Designing a minibinder against a Bacillaceae sporulation protein

Target sequence: MSKDWKTVEILSHTRHDWLNRLQLIKGNIELDKIDRVKAIIDEIIIETQHESRLSNLNMPNFVETLLTANWRTLPLRIELEVVSLQHGCRDMDDFMASWIEDLFLVLKESVDDYDENVLAVSIDENKERKIRLSFDLQGTIKKETILRDFLIKPLNENMAAAVCKISSNETLFYIEIDYDDISD

Starting binder sequence: MKNYTPEEETFQFLVYINIMRSRRSRRKFLKNGGTPEEYKKKFKEKFDKTEKELLELSKKLGLEDFLKMGLKGMDKDAKEFDKKADEFLKFYLN

Here is the predicted structure of the unmutated complex.
């Protein structure tokens, strides 16, 4: 269920994101909240740097799925952080993209639309050809069983998931992909 | 060579999560109009509570040195915290 983005859709979403950022900055300037303006700009810089680093991975479908996540109609905001990256693994690209898309569908069904839900995704690739995605969901989960069943489902011999906590107000888990032994 | 039990891995991940949350928390606090001095006072209160909870678990698991490394700098100002967090992340994720 991947989204095939057309170029004009990407340009439209990017334009709206920048307009929202600029309106927030302008509004706080008009209210003479200069320290808040500085903090907003610093956050934009950090976000842009993480996106730039992700774009260098040799996993274009996975990267696109992450970078366009907030343009979907999900009942949560996604925040990306890059801890470390190497080159990724082309052979794992479609699998990782598909897994993330399935996670988004499960989260759409399992979280509560009426609350502010934030999913922090941290991405780390080490020098031993292993990628970890760490997920910190802070929000209200109304269907914990659906999410738990998705996370414990066996997926792939190179992938392991660890569920550290699932509760009504926070969920913590990570997945690891070990591709050291994968023939390219 | 060291194999951790699932319980030990969960604890290590909880320490990692708290570090990442602290970085995000500071940025959000400033973005929402807080001052660095207000954050420093509020962060100290959160840190003491978090440290107490994690310390008890670390003793049961024999991971006190891991916790000490993860918490190094969390009671410092934002620049020093970011530096110490980066050091821990390189250690934990390697």
């Amino acid at each position: 269920m991947s989204k095939d983005w057309k170029t004009v859709e990407i340009l439209s979403h990017t334009r709206h994101d920048w307009l929202n950022r600029l309106q927030l900055i302008k509004g706080n300037i008009e209210l003479d909240k200069i320290d808040r303006v500085k903090a907003i700009i610093d956050e934009i810089i950090i976000e842009t740097q993480h996106e730039s680093r992700l774009s260098n991975l040799n996993m274009p479908n996975f990267v696109e799925t992450l970078l366009t996540a907030n343009w979907r109609t999900l009942p949560l905001r996604i925040e990306l952080e890059v801890v470390s990256l190497q080159h990724g693994c082309r052979d794992m690209d479609d699998f990782m993209a598909s897994w993330i898309e399935d996670l988004f569908l499960v989260l759409k069904e399992s979280v509560d639309d009426y609350d502010e839900n934030v999913l922090a995704v941290s991405i780390d690739e080490n020098k031993e050809r292993k990628i970890r995605l760490s997920f910190d969901l802070q929000g209200t989960i109304k269907k914990e069983t659906i999410l738990r069943d998705f996370l414990i489902k066996p997926l792939n011999e190179n992938m392991a998931a660890a569920v550290c906590k699932i509760s009504s107000n926070e969920t913590l888990f990570y997945i690891e992909i070990d591709y050291d032994d994968i023939s390219d | 060579m060291k194999n951790y039990t699932p319980e030990e891995e969960t604890f290590q991940f909880l320490v990692y999560i708290n570090i990442m949350r602290s970085r995000r928390s500071r940025r959000k606090f400033l973005k929402n109009g807080g001052t660095p001095e207000e954050y420093k006072k509020k962060f100290k209160e959160k840190f003491d509570k978090t440290e107490k909870e994690l310390l008890e678990l670390s003793k049961k698991l024999g991971l006190e040195d891991f916790l000490k490394m993860g918490l190094k700098g969390m009671d410092k100002d934002a620049k020093e915290f970011d530096k110490k967090a980066d050091e821990f992340l390189k250690f934990y994720l390697n």

All structures here, and every gain or loss in binding, are computational estimates rather than measurements.

1. What does R27G+L30F do? In the binder's first helix, Arg27 forms salt bridges with target Glu43 and Glu81 and rests on Ile46, while Leu30 grazes target Ala39. Predicted affinity falls sharply, and no reliable complex emerges. Glycine removes the charge and tends to destabilize helices, a plausible cause, though Phe30 may contribute.

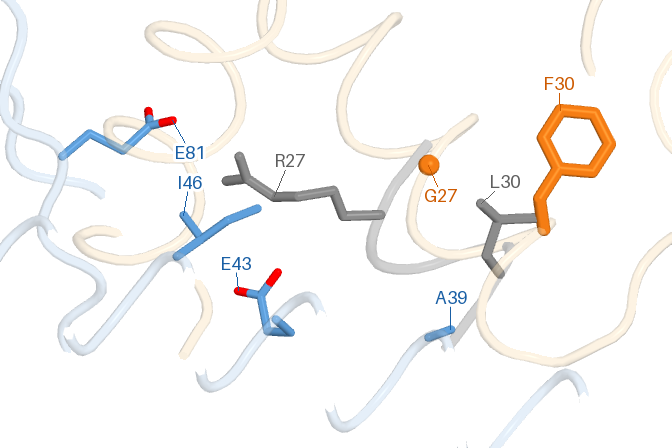
R27G+L30F is overlaid on the parent pose near target Ala39, Glu43, Ile46 and Glu81, with old side chains gray, new ones orange and target residues blue. Dashes in these pictures mark polar contacts in a single prediction; the text counts only contacts that most of the models share.

2. How does Y16D+R21D fare? Also in helix 1, binder Tyr16 lies against target Ser134, and Arg21 pairs with target Asp136 and Glu170. The design is expected to be a much weaker binder, and its placement is uncertain. Asp21 would face two like charges, and Asp16 gives up an aromatic surface.

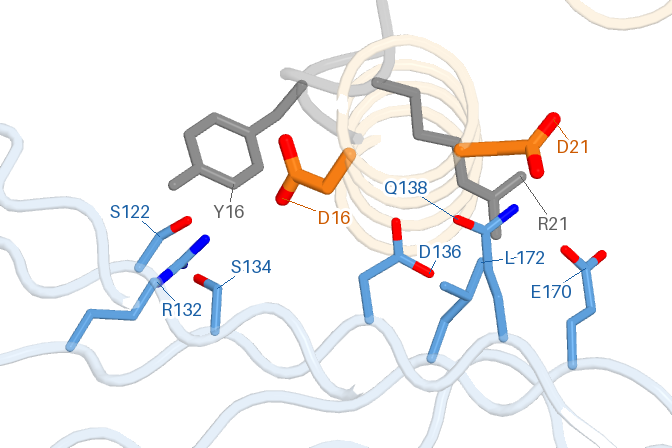
Y16D+R21D is shown on the parent pose with target Ser134, Asp136 and Glu170.

3. What happens with R21H+L89F? Binder Arg21 bridges the same two target acids, and Leu89, in helix 4, touches target Val83. The pair is computed to be strongly unfavorable, leaving no dependable pose. Histidine is shorter than arginine and mostly neutral, so it probably cannot keep both salt bridges; the effect of Phe89 is unresolved.

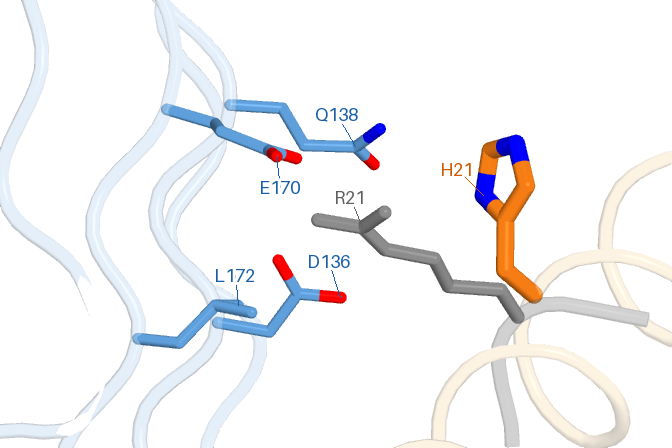
R21H is superimposed on the parent pose beside target Asp136 and Glu170.

4. What is the effect of R24V+L89W? Binder Arg24, in helix 1, lies on target Ala120 and pairs with Asp136, while binder Leu89 meets target Val83. The mutations are predicted to weaken binding greatly, and the binder finds no clear position. Valine cannot form the salt bridge, and tryptophan may be too bulky.

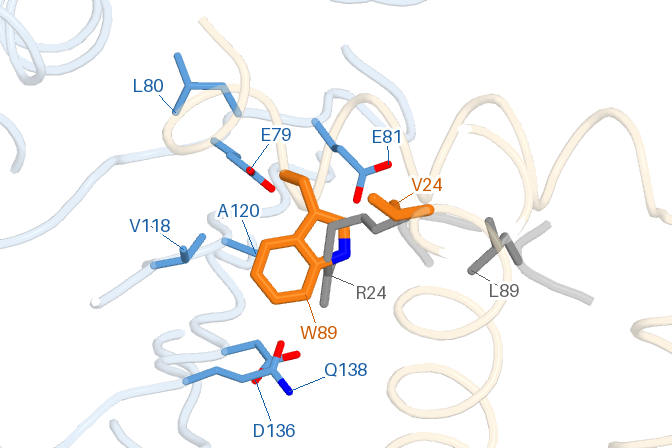
R24V+L89W is placed on the parent pose near target Glu81, Ala120 and Asp136.

5. How does F13M+R21S compare with the parent sequence? Binder Phe13, in helix 1, covers target Ser134, Cys164, Leu172, Phe173 and Tyr174, and binder Arg21 holds its two salt bridges. The design is far inferior by the score, with no trustworthy pose. Losing either the flat ring or the positive charge could explain this.

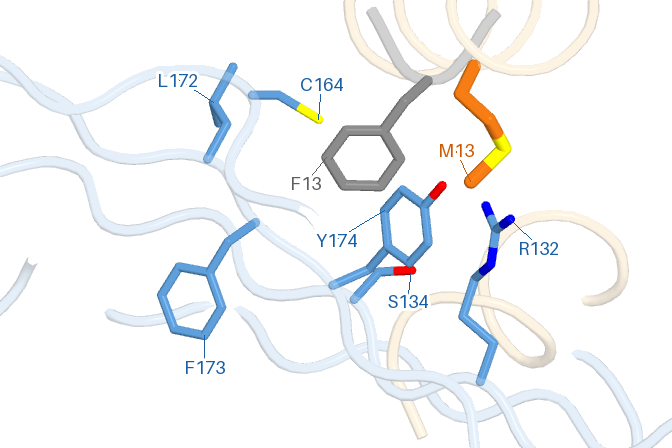
F13M is overlaid on the parent pose among target Ser134, Cys164, Leu172, Phe173 and Tyr174.

6. What comes of F13E+M20E? Binder Phe13 occupies that patch on the target's strands, and Met20, two helical turns along, leans on target Glu81. Predicted affinity falls steeply. Glu13 gains a salt bridge to target Arg132 and a hydrogen bond to Ser134 but leaves Leu172 and Phe173, while Glu20 sits near the like charge of target Glu81. The polar gains apparently cannot offset the repulsion and lost packing.

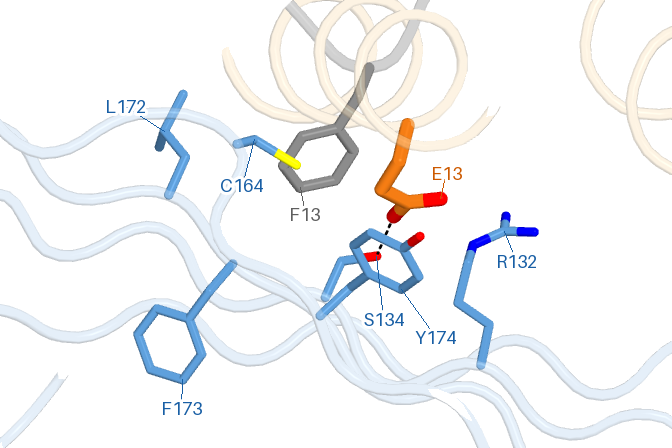
F13E is shown with target Arg132, Ser134, Leu172 and Tyr174.

7. Where does M20H+R24S lead? Binder Met20 rests on target Glu81, and Arg24 contacts target Ala120 and Asp136. The result is expected to be a far weaker binder, without a convincing complex. Like valine, serine at 24 lacks the reach and charge to pair with target Asp136, and histidine may fit less readily than flexible methionine.

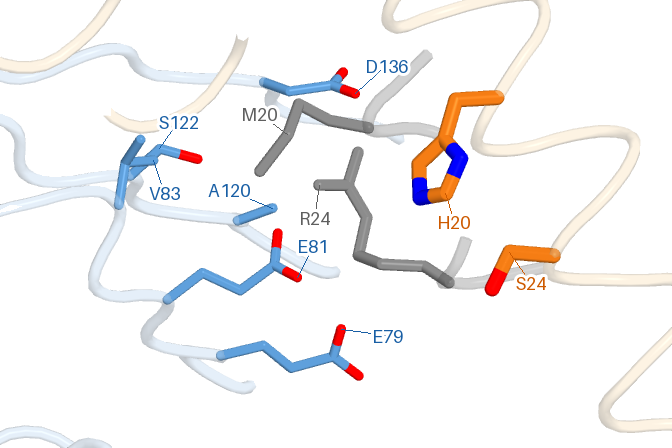
M20H+R24S appears on the parent pose near target Glu81, Ala120 and Asp136.

8. What does K31A+P36D do? Binder Lys31, late in helix 1, touches target Ile40 and has a backbone hydrogen bond to Arg36. Binder Pro36, in helix 2, has no lasting target contact. The pair is computed to be favorable, and this design becomes the parent sequence. Ala31 keeps the hydrogen bond and settles on target Ala39, while binder Asp36 makes no steady contact and Arg27 loses its bridge to target Glu43. A small nonpolar residue may suit this target helix, though Asp36 could help indirectly.

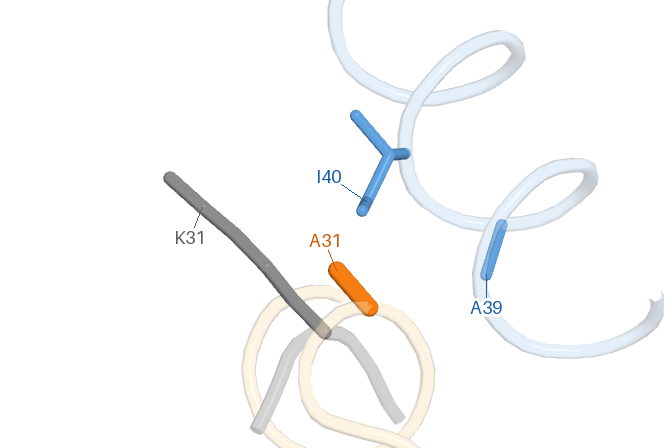
K31A is shown beside target Ala39 and Ile40.

9. How does F13L+R27G fare? Binder Phe13 spans the patch around target Leu172, and Arg27 lies against target Ile46. The mutations are predicted to weaken binding severely, and no reliable pose remains. Leucine offers less surface than the ring, and glycine again strips away a long side chain, so either could be responsible.

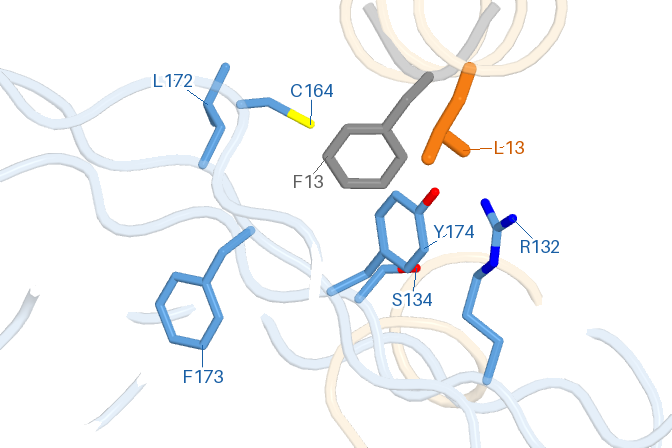
F13L is set on the parent pose with target Cys164, Leu172 and Tyr174.

10. What follows from Y16L+N32E? Binder Tyr16 meets target Ser134, and Asn32, in the same helix, only brushes target Arg36. By the score this design is markedly inferior, and its docking is uncertain. Position 16 may need a ring, since leucine fares poorly as aspartate did, but neither is tested alone.

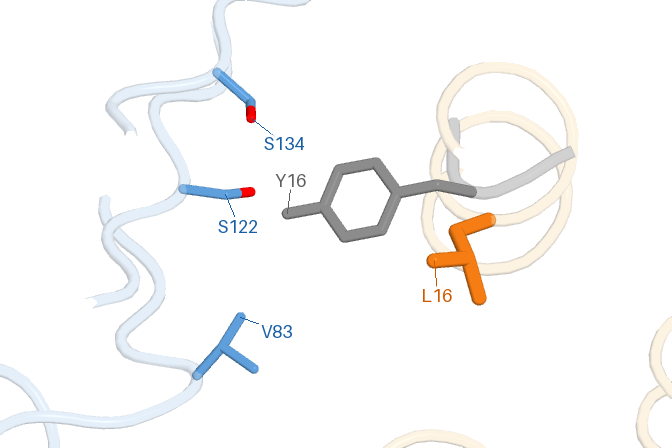
Y16L is overlaid on the parent pose near target Val83, Ser122 and Ser134.

11. What about R23F+L93S? Binder Arg23, in helix 1, skims target Glu81, while Leu93, in helix 4, sits against target Val83 and Asp124. Predicted affinity falls a long way, with no well-defined complex. Serine probably sacrifices nonpolar packing, and phenylalanine removes a positive charge near an acidic surface.

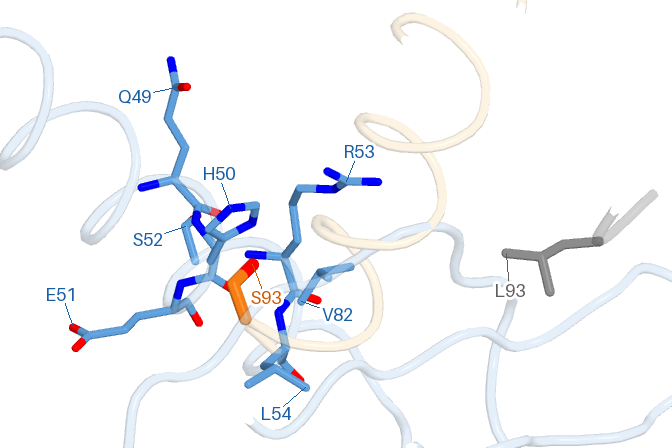
L93S is shown on the parent pose with target Gln49 through Leu54 and Val82.

12. How does E9I+A31S turn out? Binder Glu9, early in helix 1, lightly touches target Tyr174. Binder Ala31 contacts target Ala39 and hydrogen-bonds through the backbone to Arg36. The pair is computed to be highly unfavorable, and the binder's position is unresolved. Serine is more polar and less helix-friendly than alanine, but the contacts do not explain so large a loss.

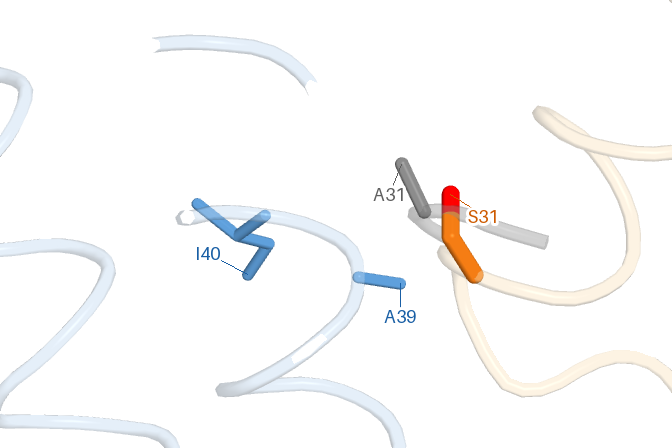
A31S is placed on the parent pose beside target Ala39 and Ile40.

13. What is the effect of F13W+E56R? Binder Phe13 covers target Ser134, Cys164 and Leu172 through Tyr174, whereas Glu56, in helix 2, has no stable target contact. This design is expected to be a stronger binder and becomes the parent sequence. Trp13 keeps those partners, reaches target Arg132 and hydrogen-bonds to Ser134. Binder Tyr16 now meets target Val83 as Leu89 leaves it, and binder Arg27 regains its bridge to target Glu43. The broader ring is a likely contributor, although Arg56, still without steady contact, might help through overall charge.

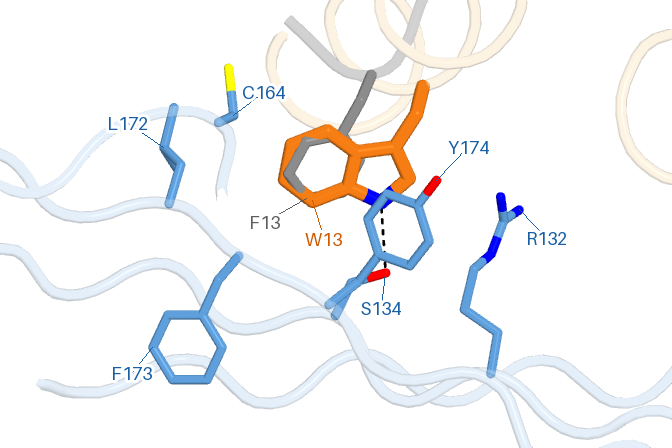
F13W is shown among target Arg132, Ser134, Cys164, Leu172, Phe173 and Tyr174.

14. What happens with Y16W+K28Q? Binder Tyr16 now touches target Val83 and hydrogen-bonds to Asp124, while Lys28, in helix 1, forms a salt bridge with target Glu79. The mutations are predicted to weaken binding substantially. Trp16 contacts target Val83 and Ser134 without the hydrogen bond, and Gln28 merely grazes target Glu43 and Glu79. Binder Met20 and Leu93 lose target Val83 and Asp124, respectively, suggesting that the larger ring displaces its neighbors. The missing salt bridge may also matter.

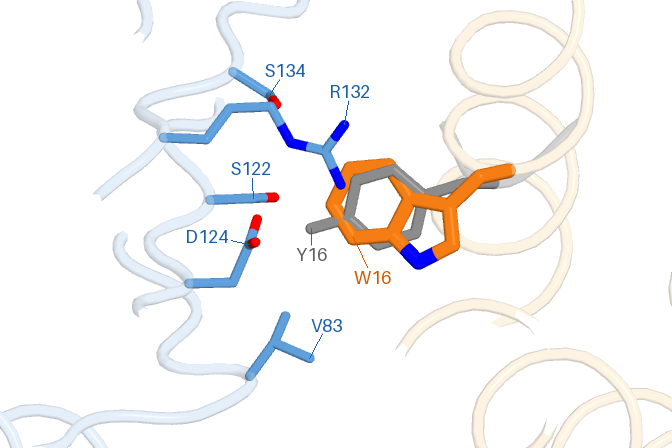
Y16W is shown with target Val83, Asp124 and Ser134.

15. How does Y16W+K28W compare? Binder Tyr16 again starts against target Val83 and Asp124, and Lys28 against target Glu79. The design is far inferior to the parent sequence by the score, and has no credible pose. Both designs with Trp16 also remove the charge at 28, so crowding and lost ion pairing cannot be told apart.

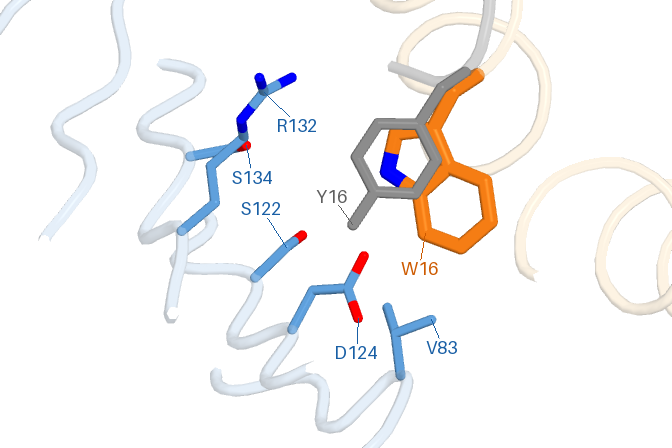
Y16W appears near target Val83, Ser122, Asp124 and Arg132.

16. What does T10E+M20Y do? Binder Thr10, in helix 1, has only a glancing contact with target Cys164, and Met20 lies across target Glu81 and Val83. Predicted affinity falls heavily, and the complex is poorly defined. Glutamate, histidine and tyrosine at 20 all accompany losses, hinting that a flexible nonpolar chain fits best, though each comes with another mutation.

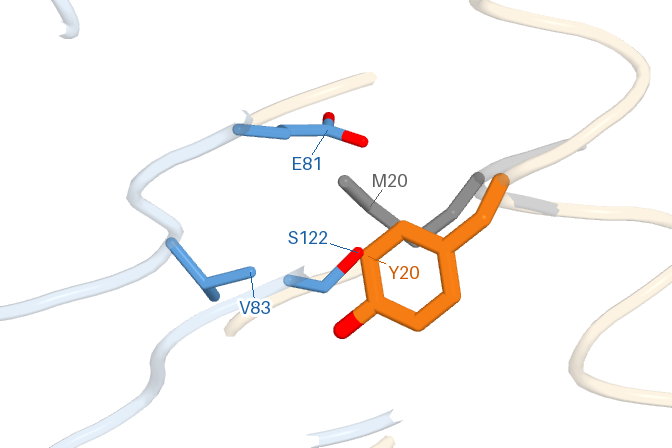
M20Y is shown beside target Glu81, Val83 and Ser122.

17. What results from W13L+L14F? Binder Trp13 fills the patch from target Arg132 to Tyr174 and hydrogen-bonds to Ser134, while neighboring Leu14 skirts target Cys164 and Leu172. The pair is computed to be very unfavorable, with no dependable placement. Leu13 can supply neither the broad face nor the hydrogen bond, and a ring next door apparently does not compensate.

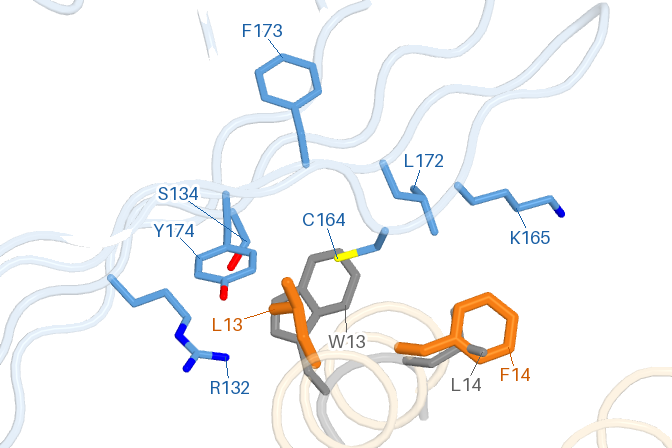
W13L+L14F is shown with target Ser134, Cys164, Leu172 and Tyr174.

18. How does Y16F+K42W fare? Binder Tyr16 touches target Val83 and hydrogen-bonds to Asp124, and Lys42, in helix 2, has no persistent target contact. The mutations are predicted to strengthen binding, and both are kept. Phe16 retains target Val83 without the hydrogen bond, which therefore seems dispensable, and Trp42 makes no steady contact. In helix 2, binder Phe47 now meets target Gln138 and Glu170, and Thr50 hydrogen-bonds to target Glu170, while binder Trp13 leaves target Cys164. Engaging this second helix may explain the gain, but either mutation could cause it.

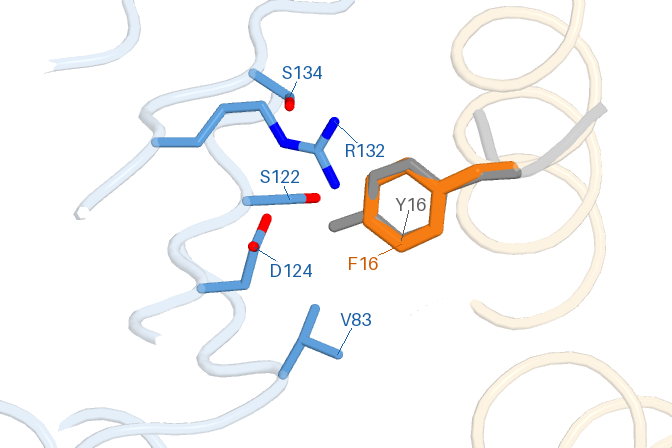
Y16F is shown with target Val83, Asp124 and Ser134.

The best design overall is design 18, which carries F13W+Y16F+K31A+P36D+K42W+E56R. It is expected to be a much stronger binder than the starting sequence, and its interface is modelled with confidence.

Final binder sequence: MKNYTPEEETFQWLVFINIMRSRRSRRKFLANGGTDEEYKKWFKEKFDKTEKELLRLSKKLGLEDFLKMGLKGMDKDAKEFDKKADEFLKFYLN

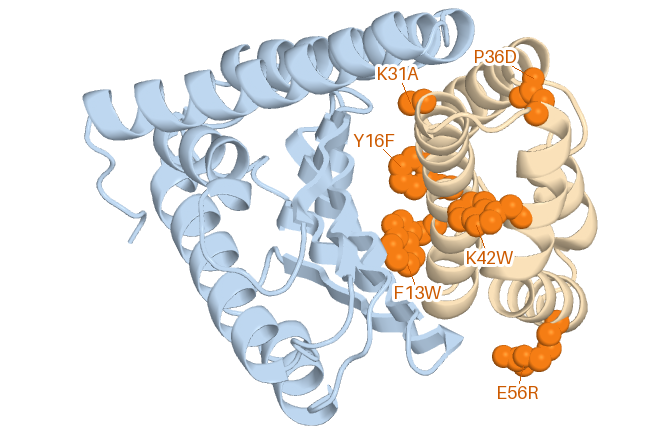
The whole final complex is shown with the target pale blue, the binder pale orange and the side chains that differ from the start as orange spheres.

What does this target want from a binder? Since every design changes two positions, the lessons for single residues are inferences. The predictions favor a helix that lays aromatic and nonpolar side chains across the target's strands. Binder position 13 prefers a large ring, with tryptophan covering target Leu172 through Tyr174 and hydrogen-bonding to Ser134, flanked by binder Leu14 and Ile17. Against target Val83, position 16 suits a single six-membered ring and position 20 a flexible methionine.

Further along, the predictions favor long, positive side chains facing the target's acids: binder Arg21 with Asp136 and Glu170, Arg24 with Glu79, Glu81 and Asp136, Arg27 with Glu43 and Glu81, and Lys28 with Glu79. Alanine suits binder position 31, against target Ala39 and Ile40. Support comes from binder Phe47 and Thr50 near target Glu170, and from binder Tyr92 at target Arg132.

The predictions argue against removing those positive charges, placing acids at binder positions 20 or 21, giving up the ring at 13 or 16, or putting tryptophan at 16 while dropping Lys28.